The target is a lysozyme from Burkholderiaceae, possibly a single domain of the protein: MAVNNLIASQSCVDRIKATEELRLVGYLCPAGVPTDGWGHTGPEVRVGRQITLATAQANFDGDLYRKAEQPILNSVKVPLNQNQFDALVSLVFNIGAGNFASSTLLQKLNNRDYAGAAGQFLVWNKVRDPHTKQLVVSNGLSARRAAEKATFETAVA

The starting design is a 63-residue minibinder: MKELYIYKEFLEEFIKFLKKLAKFIWKNSPDGDEIDEAIDMLIFLLNEMLEEVEEMIEPIESQ

The two are predicted to dock like this:
């Protein structure tokens, strides 16, 4: 039984959508995966096929639940407020449930170390350079992590 | 082709081992942020590599 019963706020959803390009016509992502909507993939996606905005929205809602909300609800064993939940959703949607599940952030959080968990957002600011194969700091991710940390630390009014 | 599946399995087992190691280190030395964060980043790197391998395999299997 999950400790928390929350969904991402509309402001959280809007911020995540702002970081993802909406494509209503299916295309191949750089990795060769058929993609549409807000980064949506799946067996039904067809290159060149147009979907409606309503379909893209439904797919985004499902992806947000499956990739972020559900993993957070299943793995976090301590109470979260809405701002903390929103911050985690934004992070986990970006880094993936697998990385979150094994993260030091989650370990600190489940040990009731909220301040330590907040600091761990900043760790997730790297991308793999496809040329050098090394992890390099992304300024864009650093800024996103700092904003997510600030959200996590913001008291609920 | 067989090498891609062997490589994929190797990555999966290495990730699994690192997750167990992280839990052990946390249990026995919870204040060791540097090693914990290093393991987090290594798992992240290996997951990126695993995703690349899976994407190489996926188009072949779907043909």
């Amino acid at each position: 039984m999950a400790v928390n019963n929350l969904i991402a706020s509309q402001s959280c959803v809007d911020r995540i959508k702002a970081t993802e390009e909406l494509r209503l016509v299916g295309y191949l992502c750089p990795a060769g995966v058929p993609t549409d909507g807000w980064g949506h993939t799946g067996p039904e996606v067809r290159v060149g096929r147009q979907i409606t905005l309503a379909t893209a929205q439904a797919n985004f809602d499902g992806d947000l639940y499956r990739k972020a909300e559900q993993p957070i609800l299943n793995s976090v064993k301590v109470p979260l407020n809405q701002n903390q939940f929103d911050a985690l959703v934004s992070l986990v949607f970006n880094i993936g449930a697998g990385n979150f599940a094994s993260s030091t952030l989650l370990q600190k959080l489940n040990n009731r170390d909220y301040a330590g968990a907040a600091g761990q957002f900043l760790v997730w600011n790297k991308v793999r350079d496809p040329h050098t194969k090394q992890l390099v700091v992304s300024n864009g991710l650093s800024a996103r992590r700092a904003a997510e940390k600030a959200t996590f630390e913001t008291a609920v009014a | 082709m067989k090498e891609l599946y062997i490589y994929k399995e190797f990555l999966e087992e290495f990730i699994k081992f690192l997750k167990k190691l992280a839990k052990f280190i946390w249990k026995n030395s919870p204040d060791g942020d540097e090693i914990d964060e290093a393991i987090d980043m290594l798992i992240f790197l290996l997951n990126e590599m695993l995703e690349e391998v899976e994407e190489m395999i996926e188009p072949i299997e779907s043909q």

The site comprises target helical residues from Asn99 to Val123, loop residues Ser103 and Trp124, and strand residues Arg128 and Leu135. The binder covers it mainly with helix 2, while Lys19 and Trp26 reach over from helix 1. All structures and binding effects described here come from computational prediction, and none has been measured. Each variant is built on and compared with the reference, the best design so far, which is initially the starting sequence.

E48D+E52I is far inferior by the score. In helix 2, Glu48 grazes target Arg128 and Glu52 forms a salt bridge with it. Isoleucine cannot supply that charge and aspartate has less reach, either of which may explain why the variant has no reliable modelled placement.

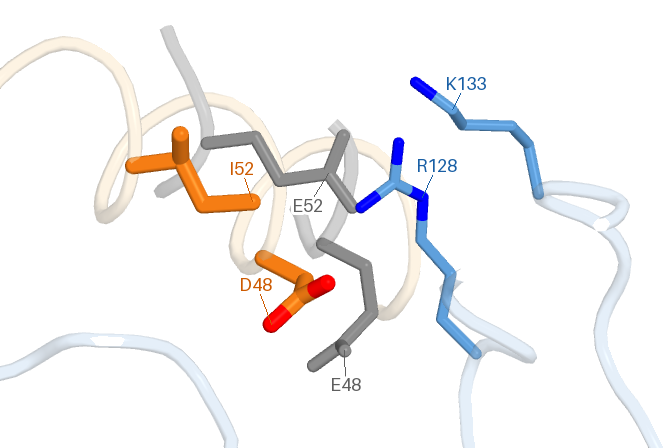
E52I and E48D beside target Arg128 and Lys133, with old side chains in gray, new ones in orange and target residues in blue. In every panel, a dashed line is a polar contact in that particular model; the text follows the consensus of the predictions, so the two can differ.

W26N+E48W has a strongly negative predicted effect. Binder Trp26 lies against target Gln107, Lys108 and Asn111, a surface too broad for asparagine to cover, while the new tryptophan adds bulk near target Arg128. The binding mode becomes uncertain, and the two contributions cannot be separated.

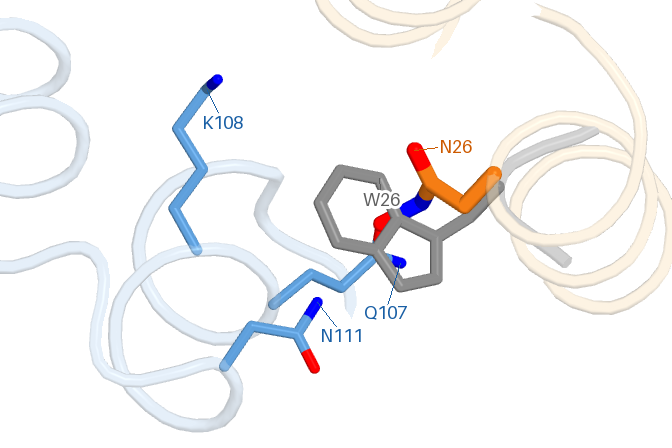
W26N with target Gln107, Lys108 and Asn111.

With I43A+E55F, the modelled interaction gets much weaker. Both helix 2 residues are peripheral: Ile43 brushes target Asn99 and Ser102, and Glu55 brushes Ala31 and Val33. Such light contacts do not explain why the variant fails to dock convincingly.

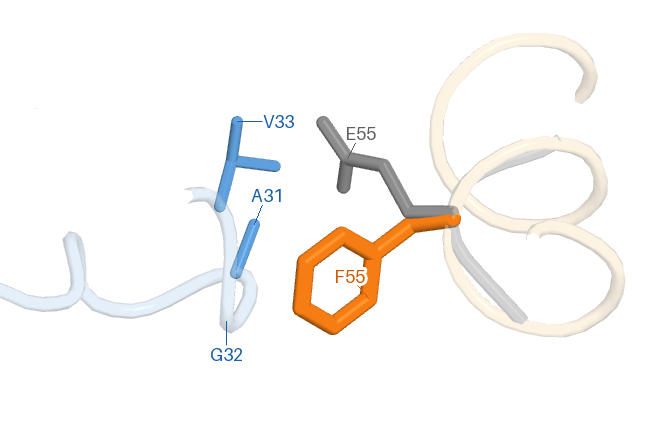
E55F, overlaid on the reference pose, with target Ala31, Gly32 and Val33.

L45I is predicted to bind more weakly. Leu45 in helix 2 rests against target Arg128 and Leu135, whereas isoleucine retains only Leu135. Branching closer to the backbone probably leaves it unable to reach the arginine, despite equal size and similar hydrophobicity.

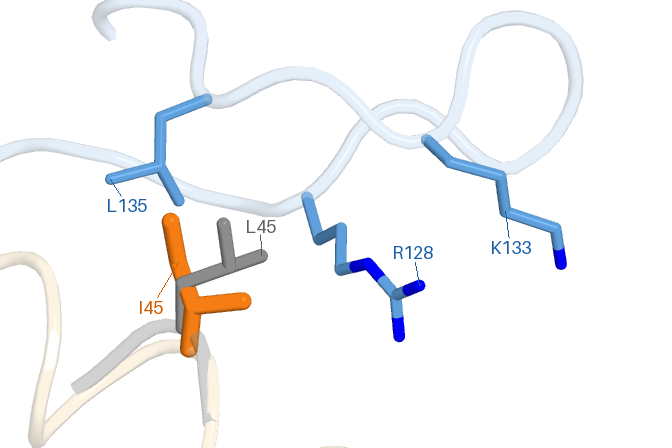
L45I with target Arg128, Lys133 and Leu135.

M41Q+M49L is markedly inferior by the score, and its position on the target is unresolved. Binder Met41 sits against target Val123 and Trp124, while Met49 only skims Arg128. A polar amide on that hydrophobic patch is a plausible cause, although the leucine may also contribute.

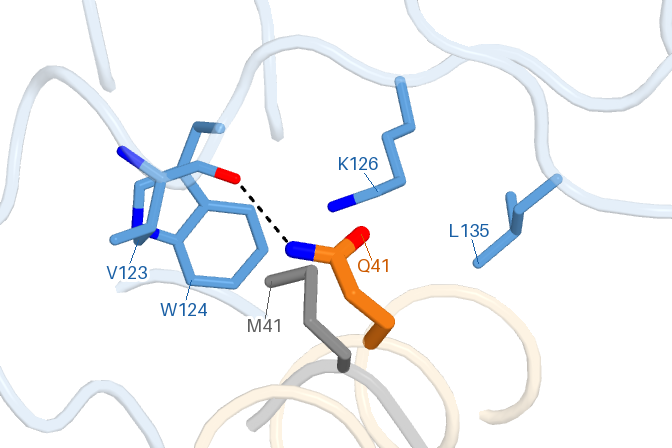
M41Q with target Val123, Trp124, Lys126 and Leu135.

For E37V, the predicted effect is strongly negative. Glu37 in helix 2 hydrogen bonds to target Gln120 and lies along Gln120 and Val123. Valine lacks the polar tip and is less suited to a helix, which may be why no dependable complex emerges.

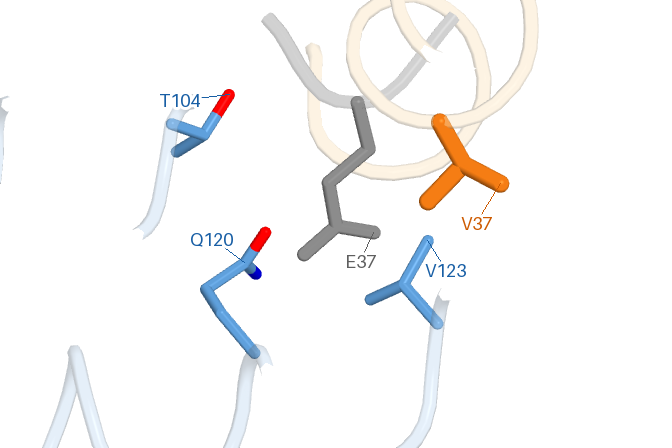
E37V with target Thr104, Gln120 and Val123.

M49F makes the modelled interaction weaker. The phenylalanine in helix 2 presses against target Arg128, which methionine only skims. Aromatic rings often pair well with arginine, so the added contact does not account for the decline.

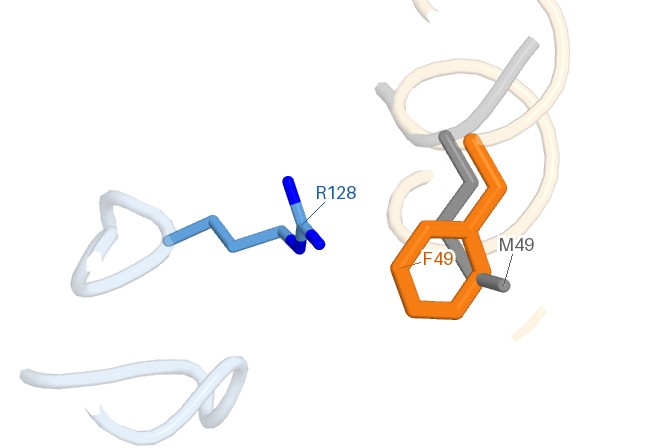
M49F with target Arg128.

D33S+E52I is predicted to bind much more weakly and has no well-defined placement. The mutations remove salt bridges at opposite ends of the helix 2 interface, from Asp33 to target Lys108 and from Glu52 to target Arg128. Both variants containing E52I fare poorly, suggesting a role for that acid, but neither isolates it.

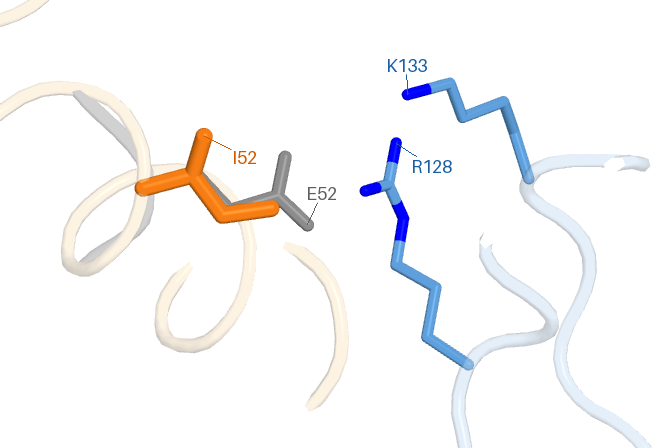
E52I, overlaid on the reference pose, with target Arg128 and Lys133.

D36E is far inferior by the score. Binder Asp36 sits against target Thr104 and hydrogen bonds to it through its own backbone. Glutamate keeps the charge yet yields no trustworthy binding mode, so its extra length may be hard to accommodate at this close approach.

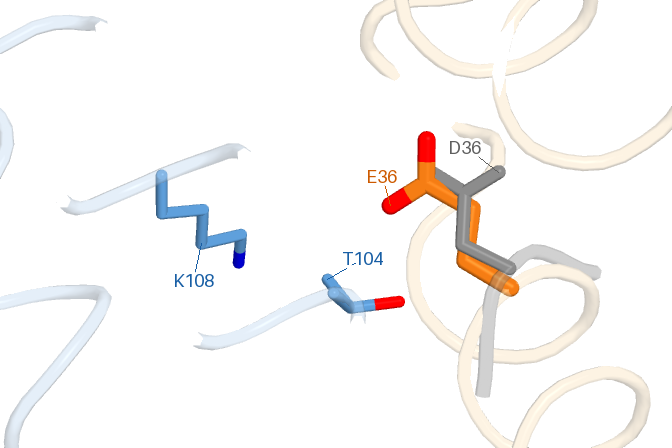
D36E with target Thr104 and Lys108.

D36S+E48S is superior by the score and becomes the reference. Binder Ser36 preserves the backbone hydrogen bond and side-chain contact with target Thr104, and Ser48 remains at the fringe of Arg128. These contacts are essentially unchanged. Smaller side chains or less negative charge on helix 2 may help, but neither mutation can be credited alone.

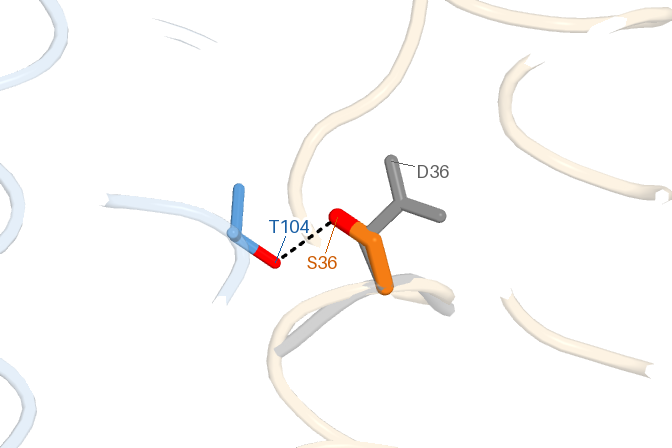
D36S with target Thr104.

S36H+F44A has a negative predicted effect. Binder His36 still meets target Thr104 but loses the backbone hydrogen bond. Phe44 spans target Asn99, Trp124 and Leu135, of which alanine reaches only Trp124, and binder Trp26 also loses Asn111. Both crowding at position 36 and reduced hydrophobic cover at 44 could contribute.

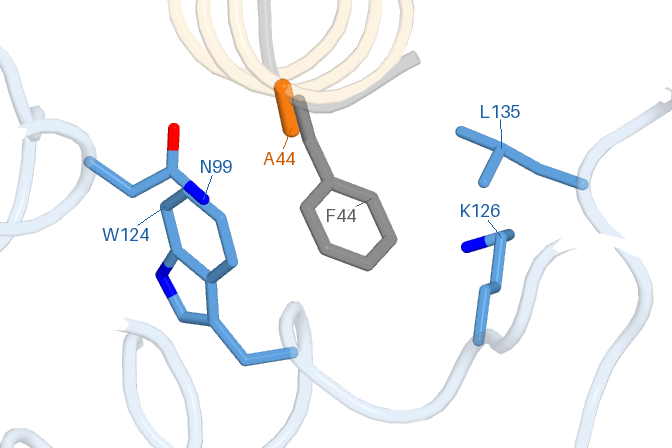
F44A with target Asn99, Trp124, Lys126 and Leu135.

With K19S+I43V, the modelled interaction gets weaker. Binder Lys19 rests on target Ser102, whereas serine only brushes Ser102 and Gln107. Val43 stays as peripheral as isoleucine. Elsewhere, binder Lys23 gains contact with target Gln107, but Glu52 loses a salt bridge that it makes to target Lys133 in the reference, hinting at a small shift of the binder.

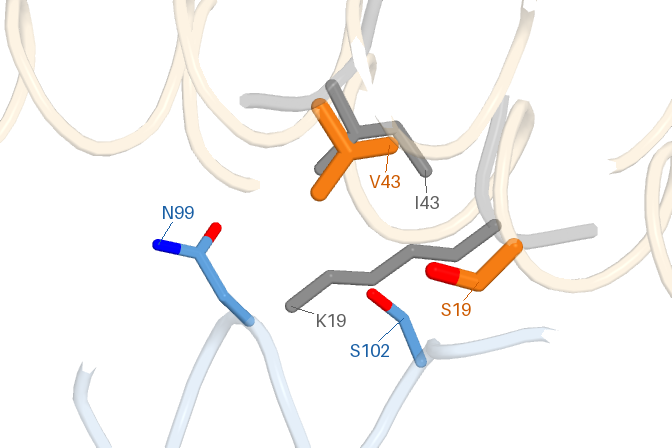
K19S and I43V with target Asn99 and Ser102.

E37A is predicted to bind more weakly. Binder Ala37 keeps target Val123 and gains a hydrogen bond from its backbone to Thr104, but it loses Gln120, and Ser36 no longer rests against Thr104. As with valine, the result suggests that a long polar side chain reaching Gln120 is valuable.

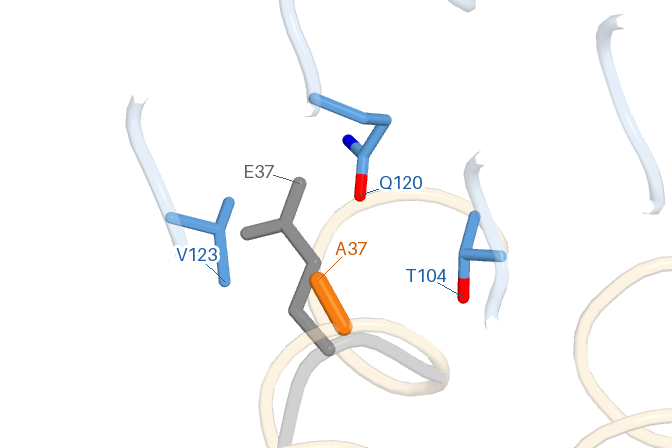
E37A with target Thr104, Gln120 and Val123.

D40M+F44M is much inferior by the score, with no credible docked arrangement. Binder Asp40 hydrogen bonds to both the backbone and side chain of target Thr104 and lies against Ser103 and Trp124. Methionine cannot reproduce this polar network, and at position 44 it replaces a flat ring with a flexible chain. Either loss could be responsible.

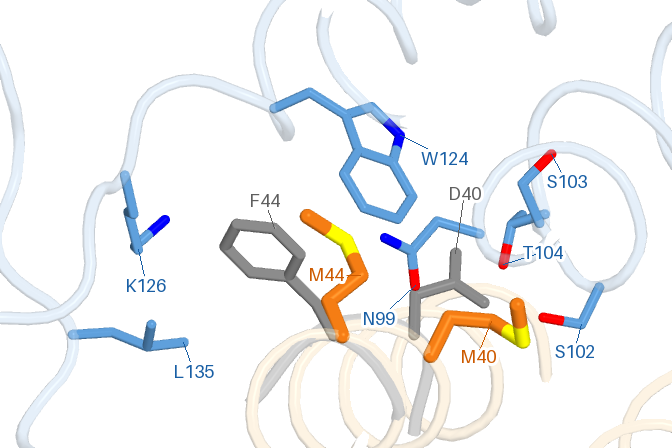
D40M and F44M, overlaid on the reference pose, with target residues including Asn99, Ser103, Thr104, Trp124 and Leu135.

W26Y+M41W leaves predicted binding about unchanged, and the reference is retained. Binder Tyr26 keeps target Gln107 and Lys108 but loses Asn111. Binder Trp41 keeps Val123 and Trp124, extends to Lys126 and Leu135, and hydrogen bonds to the Val123 backbone. Both aromatic replacements appear tolerated together, though a gain at one may mask a loss at the other.

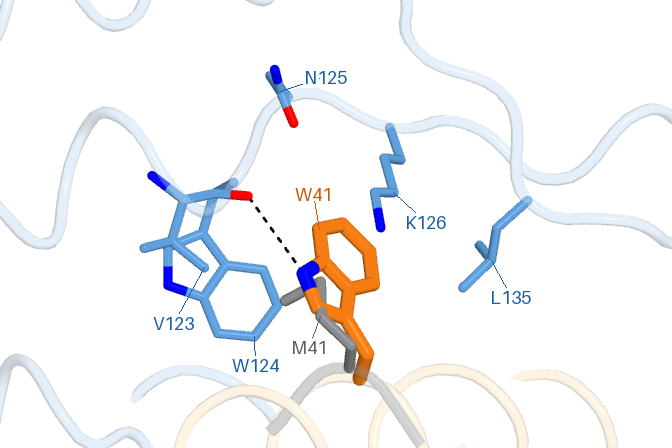
M41W with target Val123, Trp124, Asn125, Lys126 and Leu135.

For E37D+F44W, the modelled interaction gets far weaker, and the binder's placement is uncertain. Aspartate may fall short of target Gln120, which Glu37 reaches, and tryptophan may overfill the space that Phe44 occupies among target Asn99, Trp124 and Leu135. Preserving chemical class at both positions is not enough.

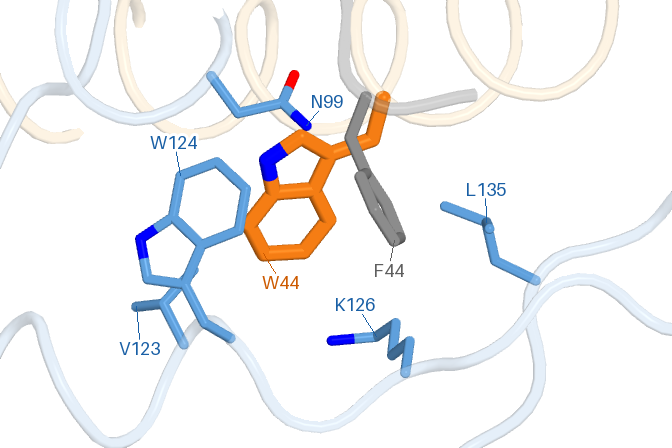
F44W, overlaid on the reference pose, with target Asn99, Val123, Trp124, Lys126 and Leu135.

A22L has a positive predicted effect and is carried forward as the reference. Ala22 in helix 1 has no consistent target contact, and leucine only grazes Ser102 and Thr104. The larger change is at binder Trp26, which leaves target Lys108 and Asn111, settles against Ser103 and Thr104, and hydrogen bonds to Thr104. Binder Ser36 meanwhile loses its backbone bond to that threonine. Leucine probably acts indirectly, by reseating the tryptophan one helical turn away.

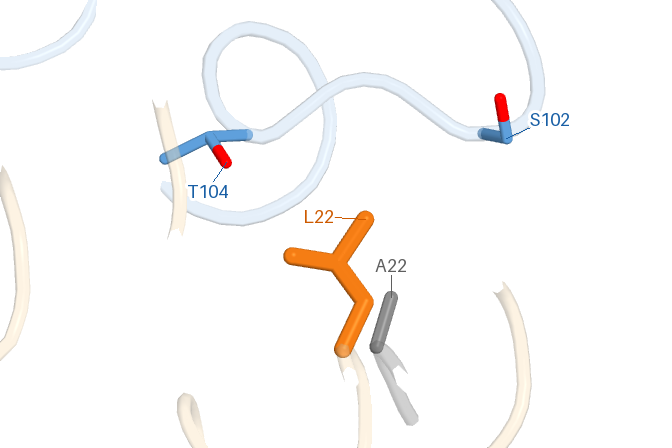
A22L with target Ser102 and Thr104.

E13I is about equal to the reference by the score and is not adopted. Neither residue at this helix 1 position makes lasting contact with the target, consistent with the indifference to swapping a charge for a hydrophobic group.

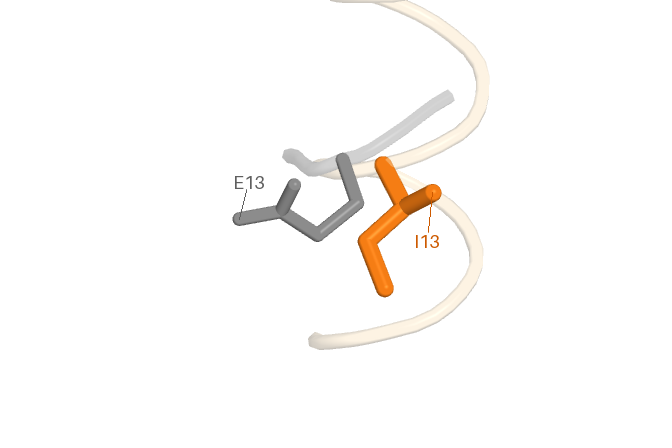
E13I, with no target residue near enough to be drawn.

The best design overall carries A22L+D36S+E48S and is predicted to bind far more tightly than the start: MKELYIYKEFLEEFIKFLKKLLKFIWKNSPDGDEISEAIDMLIFLLNSMLEEVEEMIEPIESQ

Its interface is modelled with confidence, and in it binder Ser36 and Ser48 hydrogen bond to target Thr104 and Arg128, respectively.

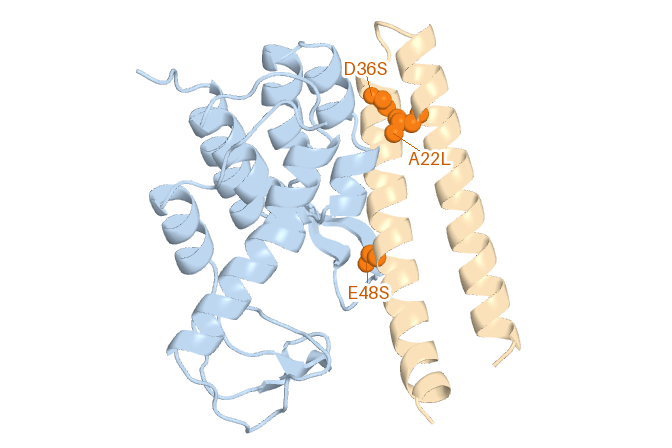
The final complex, with the target in pale blue, the binder in pale orange and side chains that differ from the start as orange spheres.

The predictions favor a binder that surrounds target Thr104 with hydrogen-bonding partners: Asp40, a small serine at 36, and Trp26 supported by leucine at 22. Next to these, the target's Val123, Trp124 and Leu135 suit a fitted hydrophobic face of Met41, Phe44 and Leu45, with apparent room for tryptophan at 41. Glutamate is preferred at 37 to reach target Gln120. At the ends, Asp33 pairs with target Lys108 and Glu52 with Arg128 and Lys133, with serine nearby at 48. Support for positions 26, 33, 40, 41, 44, 48 and 52 rests on contacts and paired mutations, so their individual importance is less certain.

The predictions disfavor glutamate at 36, valine or alanine at 37, isoleucine at 45 and phenylalanine at 49, as well as combinations that remove the flanking salt bridges or replace Phe44. On this target they favor side chains of matching length and shape over ones that merely share a chemical class or add contact.